Scientist: A tryptophan sits on a helix at this site, beside a strand carrying acidic and hydrophobic side chains. The target is a DUF5678 domain-containing protein from Chloroflexota, and the binder is a nanobody.

Target: MEKQVTLTVPDKLYKRAQRIAKMRRQNVADILLDAIVLDEEENRDAKQTAVDREEAAWLRLHPWLWEHYPGQYVAIYGGELIDHDNDQITLYERIRKRYPNEFVWIAQVKAAPLEEYVIRSPRLVEDF

Starting nanobody: EVQLVESGGGLVQAGGSLRLSCVASGITSNVKPNAWYRQPPGNERDWVATILPLSEDYADSVKGRFTVSRDNAKNTLYLQMNSLEPEDTATYYCWDIQRQIWGQGTLVTVSS

How do they meet?

Colleague: All structures and binding effects here are model predictions, not experimental findings. Numbering runs sequentially along each chain, without an antibody scheme. The binder's CDR2 lies along the target's strand from Leu81 to His84. Its framework Tyr37 and CDR3 Ile97 meet that tryptophan, Trp64, while its Lys32 and Arg99 form salt bridges with the target's Glu80.

Scientist: What does p.Pro53Ala do in CDR2?

Colleague: Predicted binding is essentially unchanged. Alanine packs against the target's Ile82 as proline does and adds a backbone hydrogen bond to it, without evident benefit. The starting sequence remains the working design.

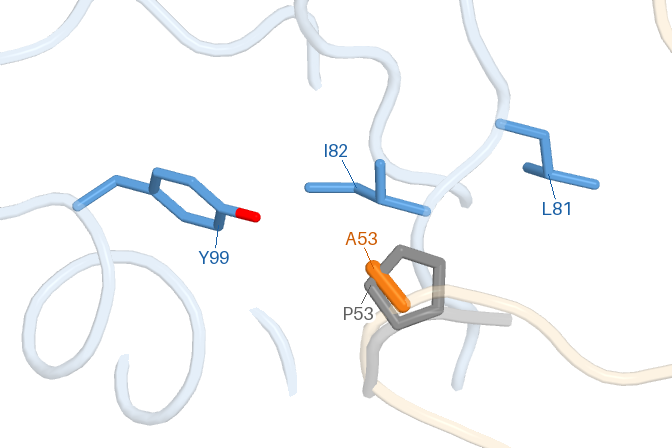
The p.Pro53Ala change near target Leu81, Ile82 and Tyr99, with the old side chain gray, the new orange and target residues blue. Only one of the repeated predictions is pictured each time, with dashes for its possible hydrogen bonds; the text goes by what most predictions agree on, which may be fewer bonds.

Scientist: And p.Leu54Tyr, p.Ile97Asp and p.Arg99Tyr together?

Colleague: The variant is predicted to bind far worse, with no reliable placement. It replaces the leucine against the target's Asp83 and Arg98, puts a charge where isoleucine meets Trp64, and removes the arginine paired with Glu80. Any of these could be responsible.

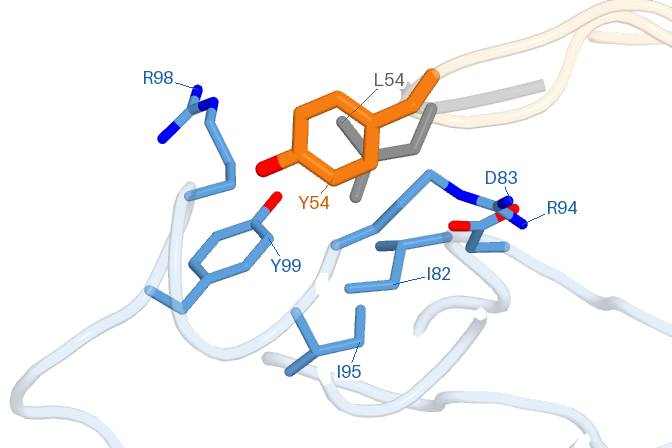
The p.Leu54Tyr change overlaid on the earlier pose, near target Ile82, Asp83 and Arg98.

Scientist: What about p.Leu52Ile, p.Leu54Phe and p.Arg99Tyr?

Colleague: That combination is computed to be unfavorable. Ile52 keeps leucine's contacts, and Phe54 extends its packing to the target's Ile82 and Tyr99. But the binder's new tyrosine finds no lasting partner, and its Gln98 loses a hydrogen bond to the target's Leu81 backbone. The missing salt bridge to Glu80 may contribute, though it isn't isolated.

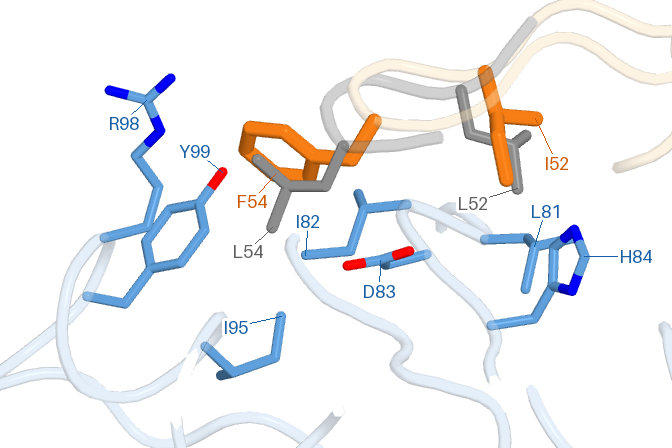
The p.Leu54Phe and p.Leu52Ile changes near target Leu81, Ile82, Asp83 and Tyr99.

Scientist: How does p.Ile97Tyr fare alone, in CDR3?

Colleague: Predicted binding is sharply reduced, and the model cannot settle on a pose. Isoleucine packs against the target's Trp64, and a large aromatic ring presumably fits that space poorly.

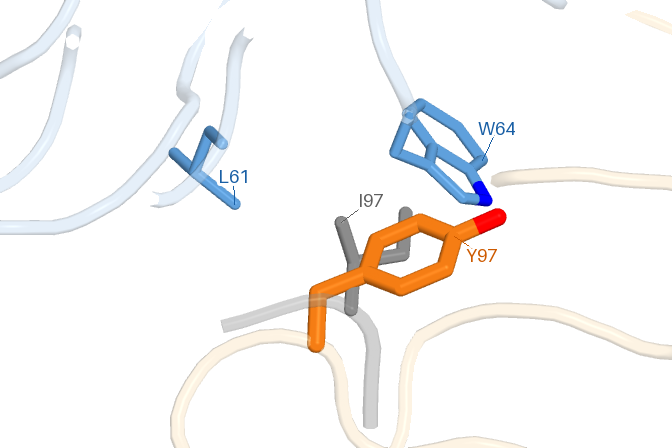
The p.Ile97Tyr change overlaid on the earlier pose, near target Leu61 and Trp64.

Scientist: Next come p.Pro53Ser, p.Asp57Ile and p.Arg99Tyr.

Colleague: Together they are predicted to impair binding severely, leaving no dependable pose. Isoleucine cannot make Asp57's hydrogen bonds to the target's Tyr69 and His84. The binder also gives up the proline against Ile82 and the arginine facing Glu80, so the cause is unresolved.

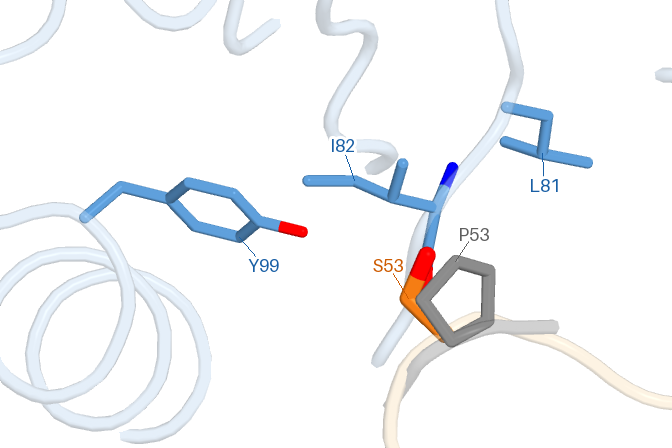
The p.Pro53Ser change overlaid on the earlier pose, near target Leu81, Ile82 and Tyr99.

Scientist: What happens with p.Gln98Ala in CDR3?

Colleague: It is predicted to improve binding and enters the working design. The backbone hydrogen bond to the target's Arg60 survives, but glutamine's contacts with Leu61, Glu80 and Leu81 go, and the binder's Asp96 now sits near the like-charged Glu80. The contacts don't explain the gain; perhaps a smaller side chain lets the loop settle more easily.

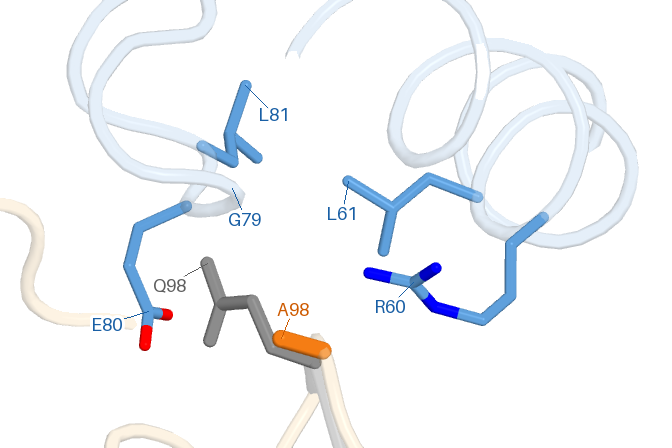
The p.Gln98Ala change near target Arg60, Leu61, Glu80 and Leu81.

Scientist: And p.Ser29Leu in CDR1?

Colleague: Predicted binding stays about the same. Neither residue holds a contact with the target. The binder's Ala98 picks up packing against Glu80, but the change isn't kept.

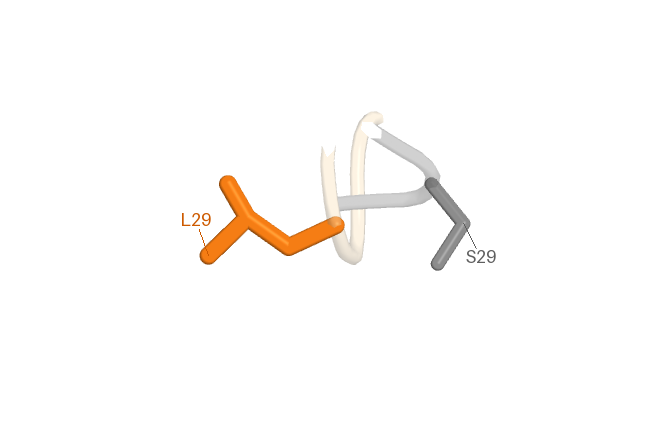
The p.Ser29Leu change, with no target residue close enough to draw.

Scientist: What about p.Val31Asn in the same loop?

Colleague: It is computed to be neutral and is set aside. Neither valine nor asparagine engages the target steadily in this pose.

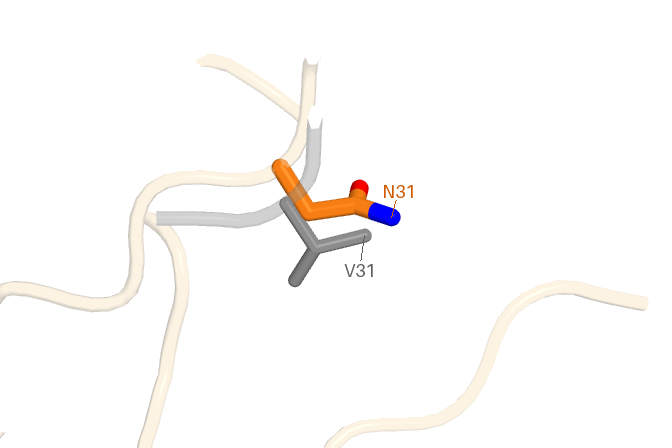
The p.Val31Asn change, with no target residue close enough to draw.

Scientist: Suppose p.Ser29Leu and p.Val31Asn are joined by p.Ile97Leu?

Colleague: This variant is predicted to bind much worse, and its placement is uncertain. The CDR1 changes are neutral separately, so suspicion falls on position 97, where leucine's different branching may fit the target's Trp64 poorly. A combined effect remains possible.

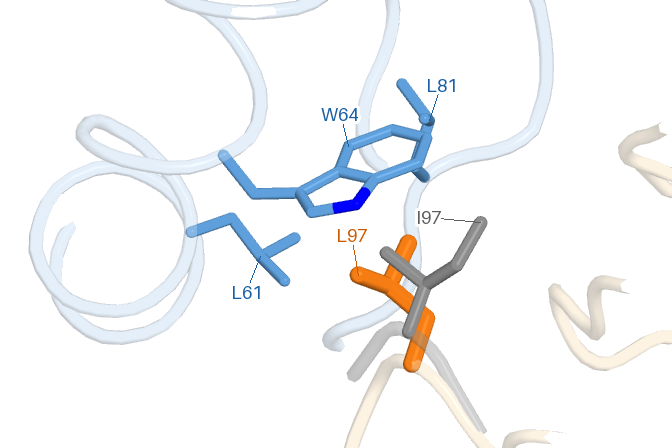
The p.Ile97Leu change near target Leu61, Trp64 and Leu81.

Scientist: How about p.Thr50Ser, p.Leu52Asn and p.Asp57Asn in CDR2?

Colleague: The set is computed to be strongly unfavorable, with no trustworthy pose. Thr50 only grazes the target's Trp64 and Tyr69. Likelier causes are a polar amide replacing leucine against Leu81 and Ile82, or the loss of aspartate's charge beside Tyr69 and His84.

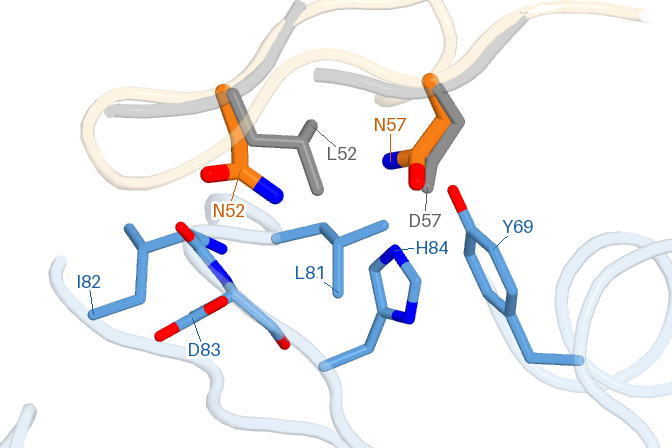
The p.Leu52Asn and p.Asp57Asn changes overlaid on the earlier pose, near target Tyr69, Leu81, Ile82 and His84.

Scientist: And p.Ser55Asp, also in CDR2?

Colleague: Predicted binding is greatly reduced. In the working design, serine hydrogen-bonds to the target's Asp83. Aspartate bonds to His84 instead but brings its negative charge close to Asp83, and that repulsion probably dominates.

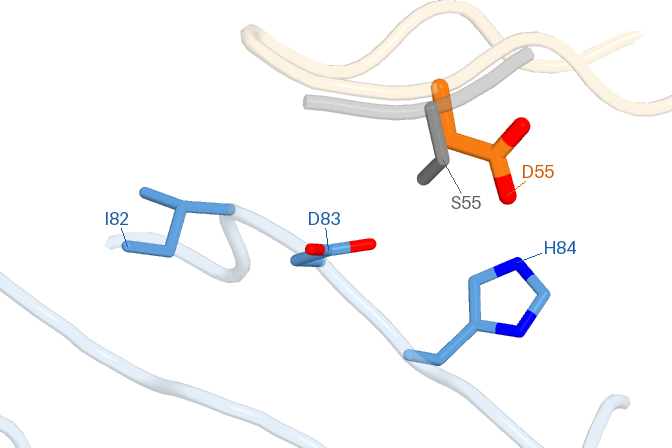
The p.Ser55Asp change near target Ile82, Asp83 and His84.

Scientist: What does p.Ala98Pro do?

Colleague: It is predicted to impair binding badly, and no convincing pose emerges. Alanine's backbone hydrogen-bonds to the target's Arg60. Proline restricts the backbone and lacks an amide hydrogen, so it may distort this part of CDR3.

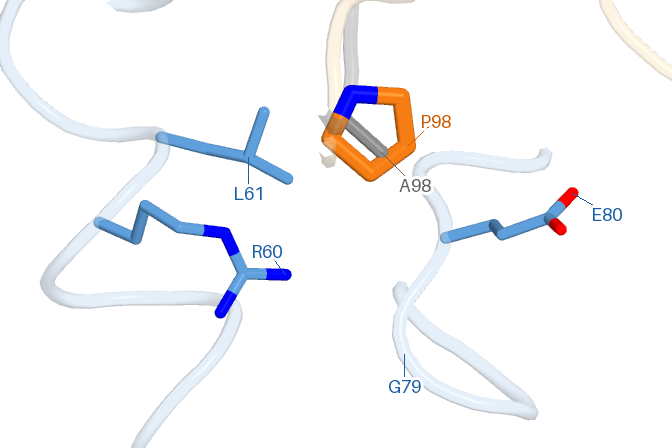
The p.Ala98Pro change near target Arg60, Leu61 and Glu80.

Scientist: Now take p.Pro33Ala in CDR1 with p.Thr50Asn and p.Ser55Ala.

Colleague: Predicted binding is improved, and all three join the working design. Where proline has no stable contact, Ala33 makes a backbone hydrogen bond to the target's Glu80 and packs against Leu81. Asn50 reaches further than threonine, packing against Trp64 and hydrogen-bonding to Tyr69. Ala55 gives up serine's bond to Asp83 and only brushes the strand. The binder's Val31, Leu52 and Asp57 also gain packing. No single change can be credited.

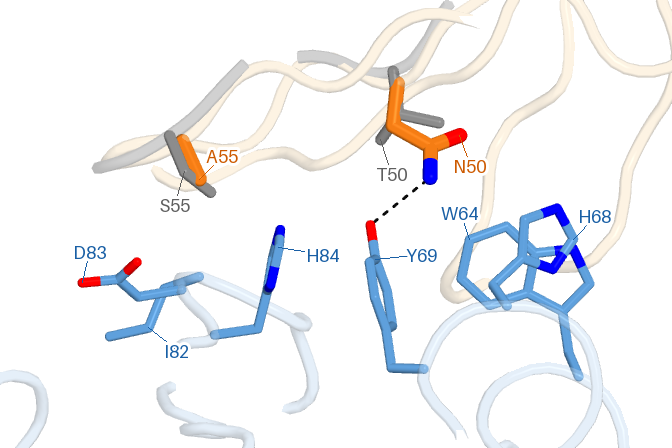
The p.Thr50Asn and p.Ser55Ala changes near target Trp64, Tyr69, Asp83 and His84.

Scientist: What about p.Asn30Glu in CDR1?

Colleague: Predicted binding is about level, so the working design stands. Neither side chain has a steady target partner, and the binder's Leu52 loses its packing against Asp83 at no apparent cost.

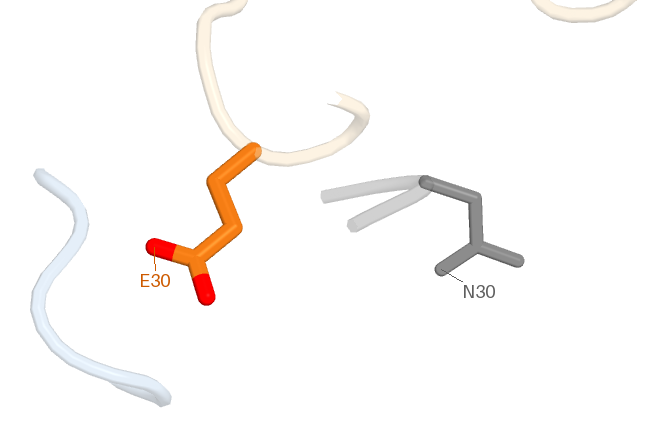
The p.Asn30Glu change, with the old binder overlaid on the new pose and no target residue close enough to draw.

Scientist: And p.Ile97Met?

Colleague: That variant is predicted to bind worse. Methionine keeps contact with the target's Trp64 and reaches Leu81, and the binder's Trp95 also meets Trp64. However, its Ala33 loses Leu81 and its Leu52 loses Asp83. The longer, flexible side chain may unsettle its neighbors.

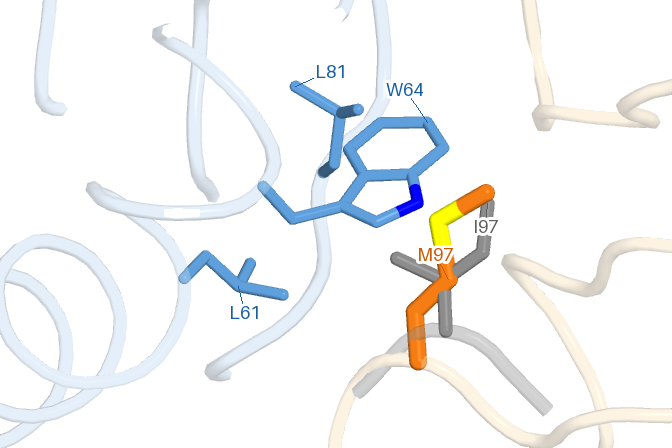
The p.Ile97Met change near target Leu61, Trp64 and Leu81.

Scientist: How do p.Val31Asn, p.Pro53Ala and p.Ile97Leu combine?

Colleague: They are computed to be very unfavorable, with no reliable pose. Leucine opposite the target's Trp64 is again suspect. But the binder's Val31 now packs against the target's Tyr77 and Glu80, so its earlier tolerance of asparagine may no longer hold.

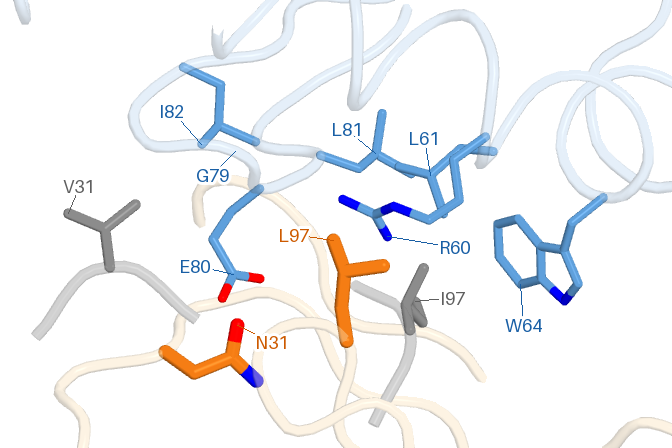
The p.Ile97Leu and p.Val31Asn changes overlaid on the earlier pose, near target Trp64, Glu80 and Leu81.

Scientist: And p.Glu56Ile in CDR2?

Colleague: Predicted binding is effectively unchanged, and the change isn't kept. Neither the charged nor the hydrophobic side chain makes lasting contact with the target.

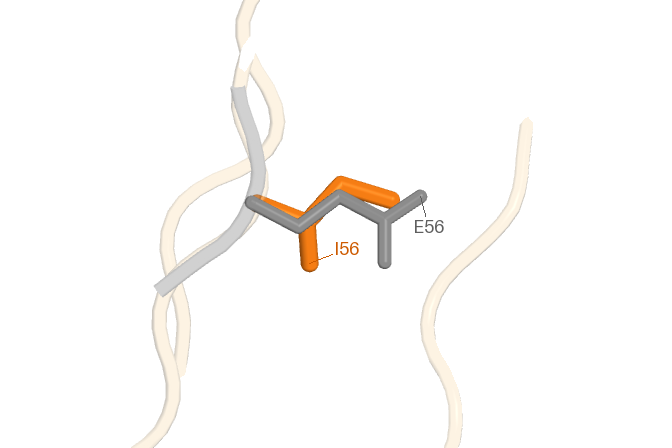
The p.Glu56Ile change, with no target residue close enough to draw.

Scientist: Which design comes out best across the rounds?

Colleague: The one carrying p.Pro33Ala, p.Thr50Asn, p.Ser55Ala and p.Gln98Ala. It is predicted to bind far better than the start, with moderate confidence in the modelled interface.

Final nanobody: EVQLVESGGGLVQAGGSLRLSCVASGITSNVKANAWYRQPPGNERDWVANILPLAEDYADSVKGRFTVSRDNAKNTLYLQMNSLEPEDTATYYCWDIARQIWGQGTLVTVSS

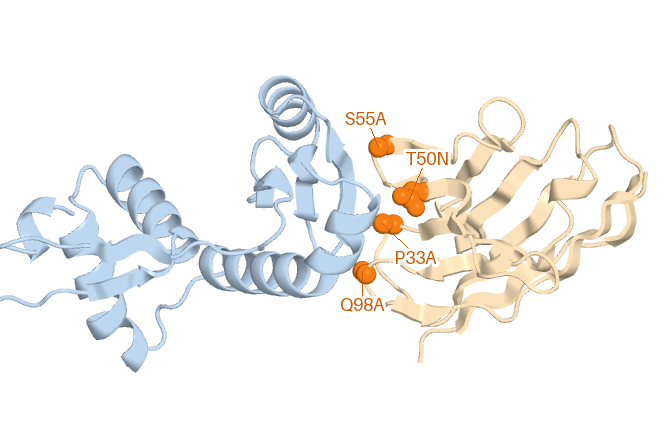
The final complex, with the target pale blue, the binder pale orange and side chains differing from the start as orange spheres.

Scientist: So what does this target want from a binder?

Colleague: The predictions favor isoleucine at binder position 97 against the target's Trp64; every variant replacing it fares worse. Along the target's strand, they favor hydrophobic packing from Leu52, Pro53 and Leu54, with a backbone bond from Leu54 to Ile82. The best design has polar Asn50 and Asp57 facing the target's Tyr69, with Asp57 also reaching His84, and Arg99 pairing with Glu80, though none is changed alone. Framework Tyr37 and Trp47 meet the target's Trp64 and His68. Small alanine suits binder position 98 and, in combination, positions 33 and 55.

The predictions argue against a negative charge at binder position 55 beside the target's Asp83, proline at 98, and larger side chains at 97.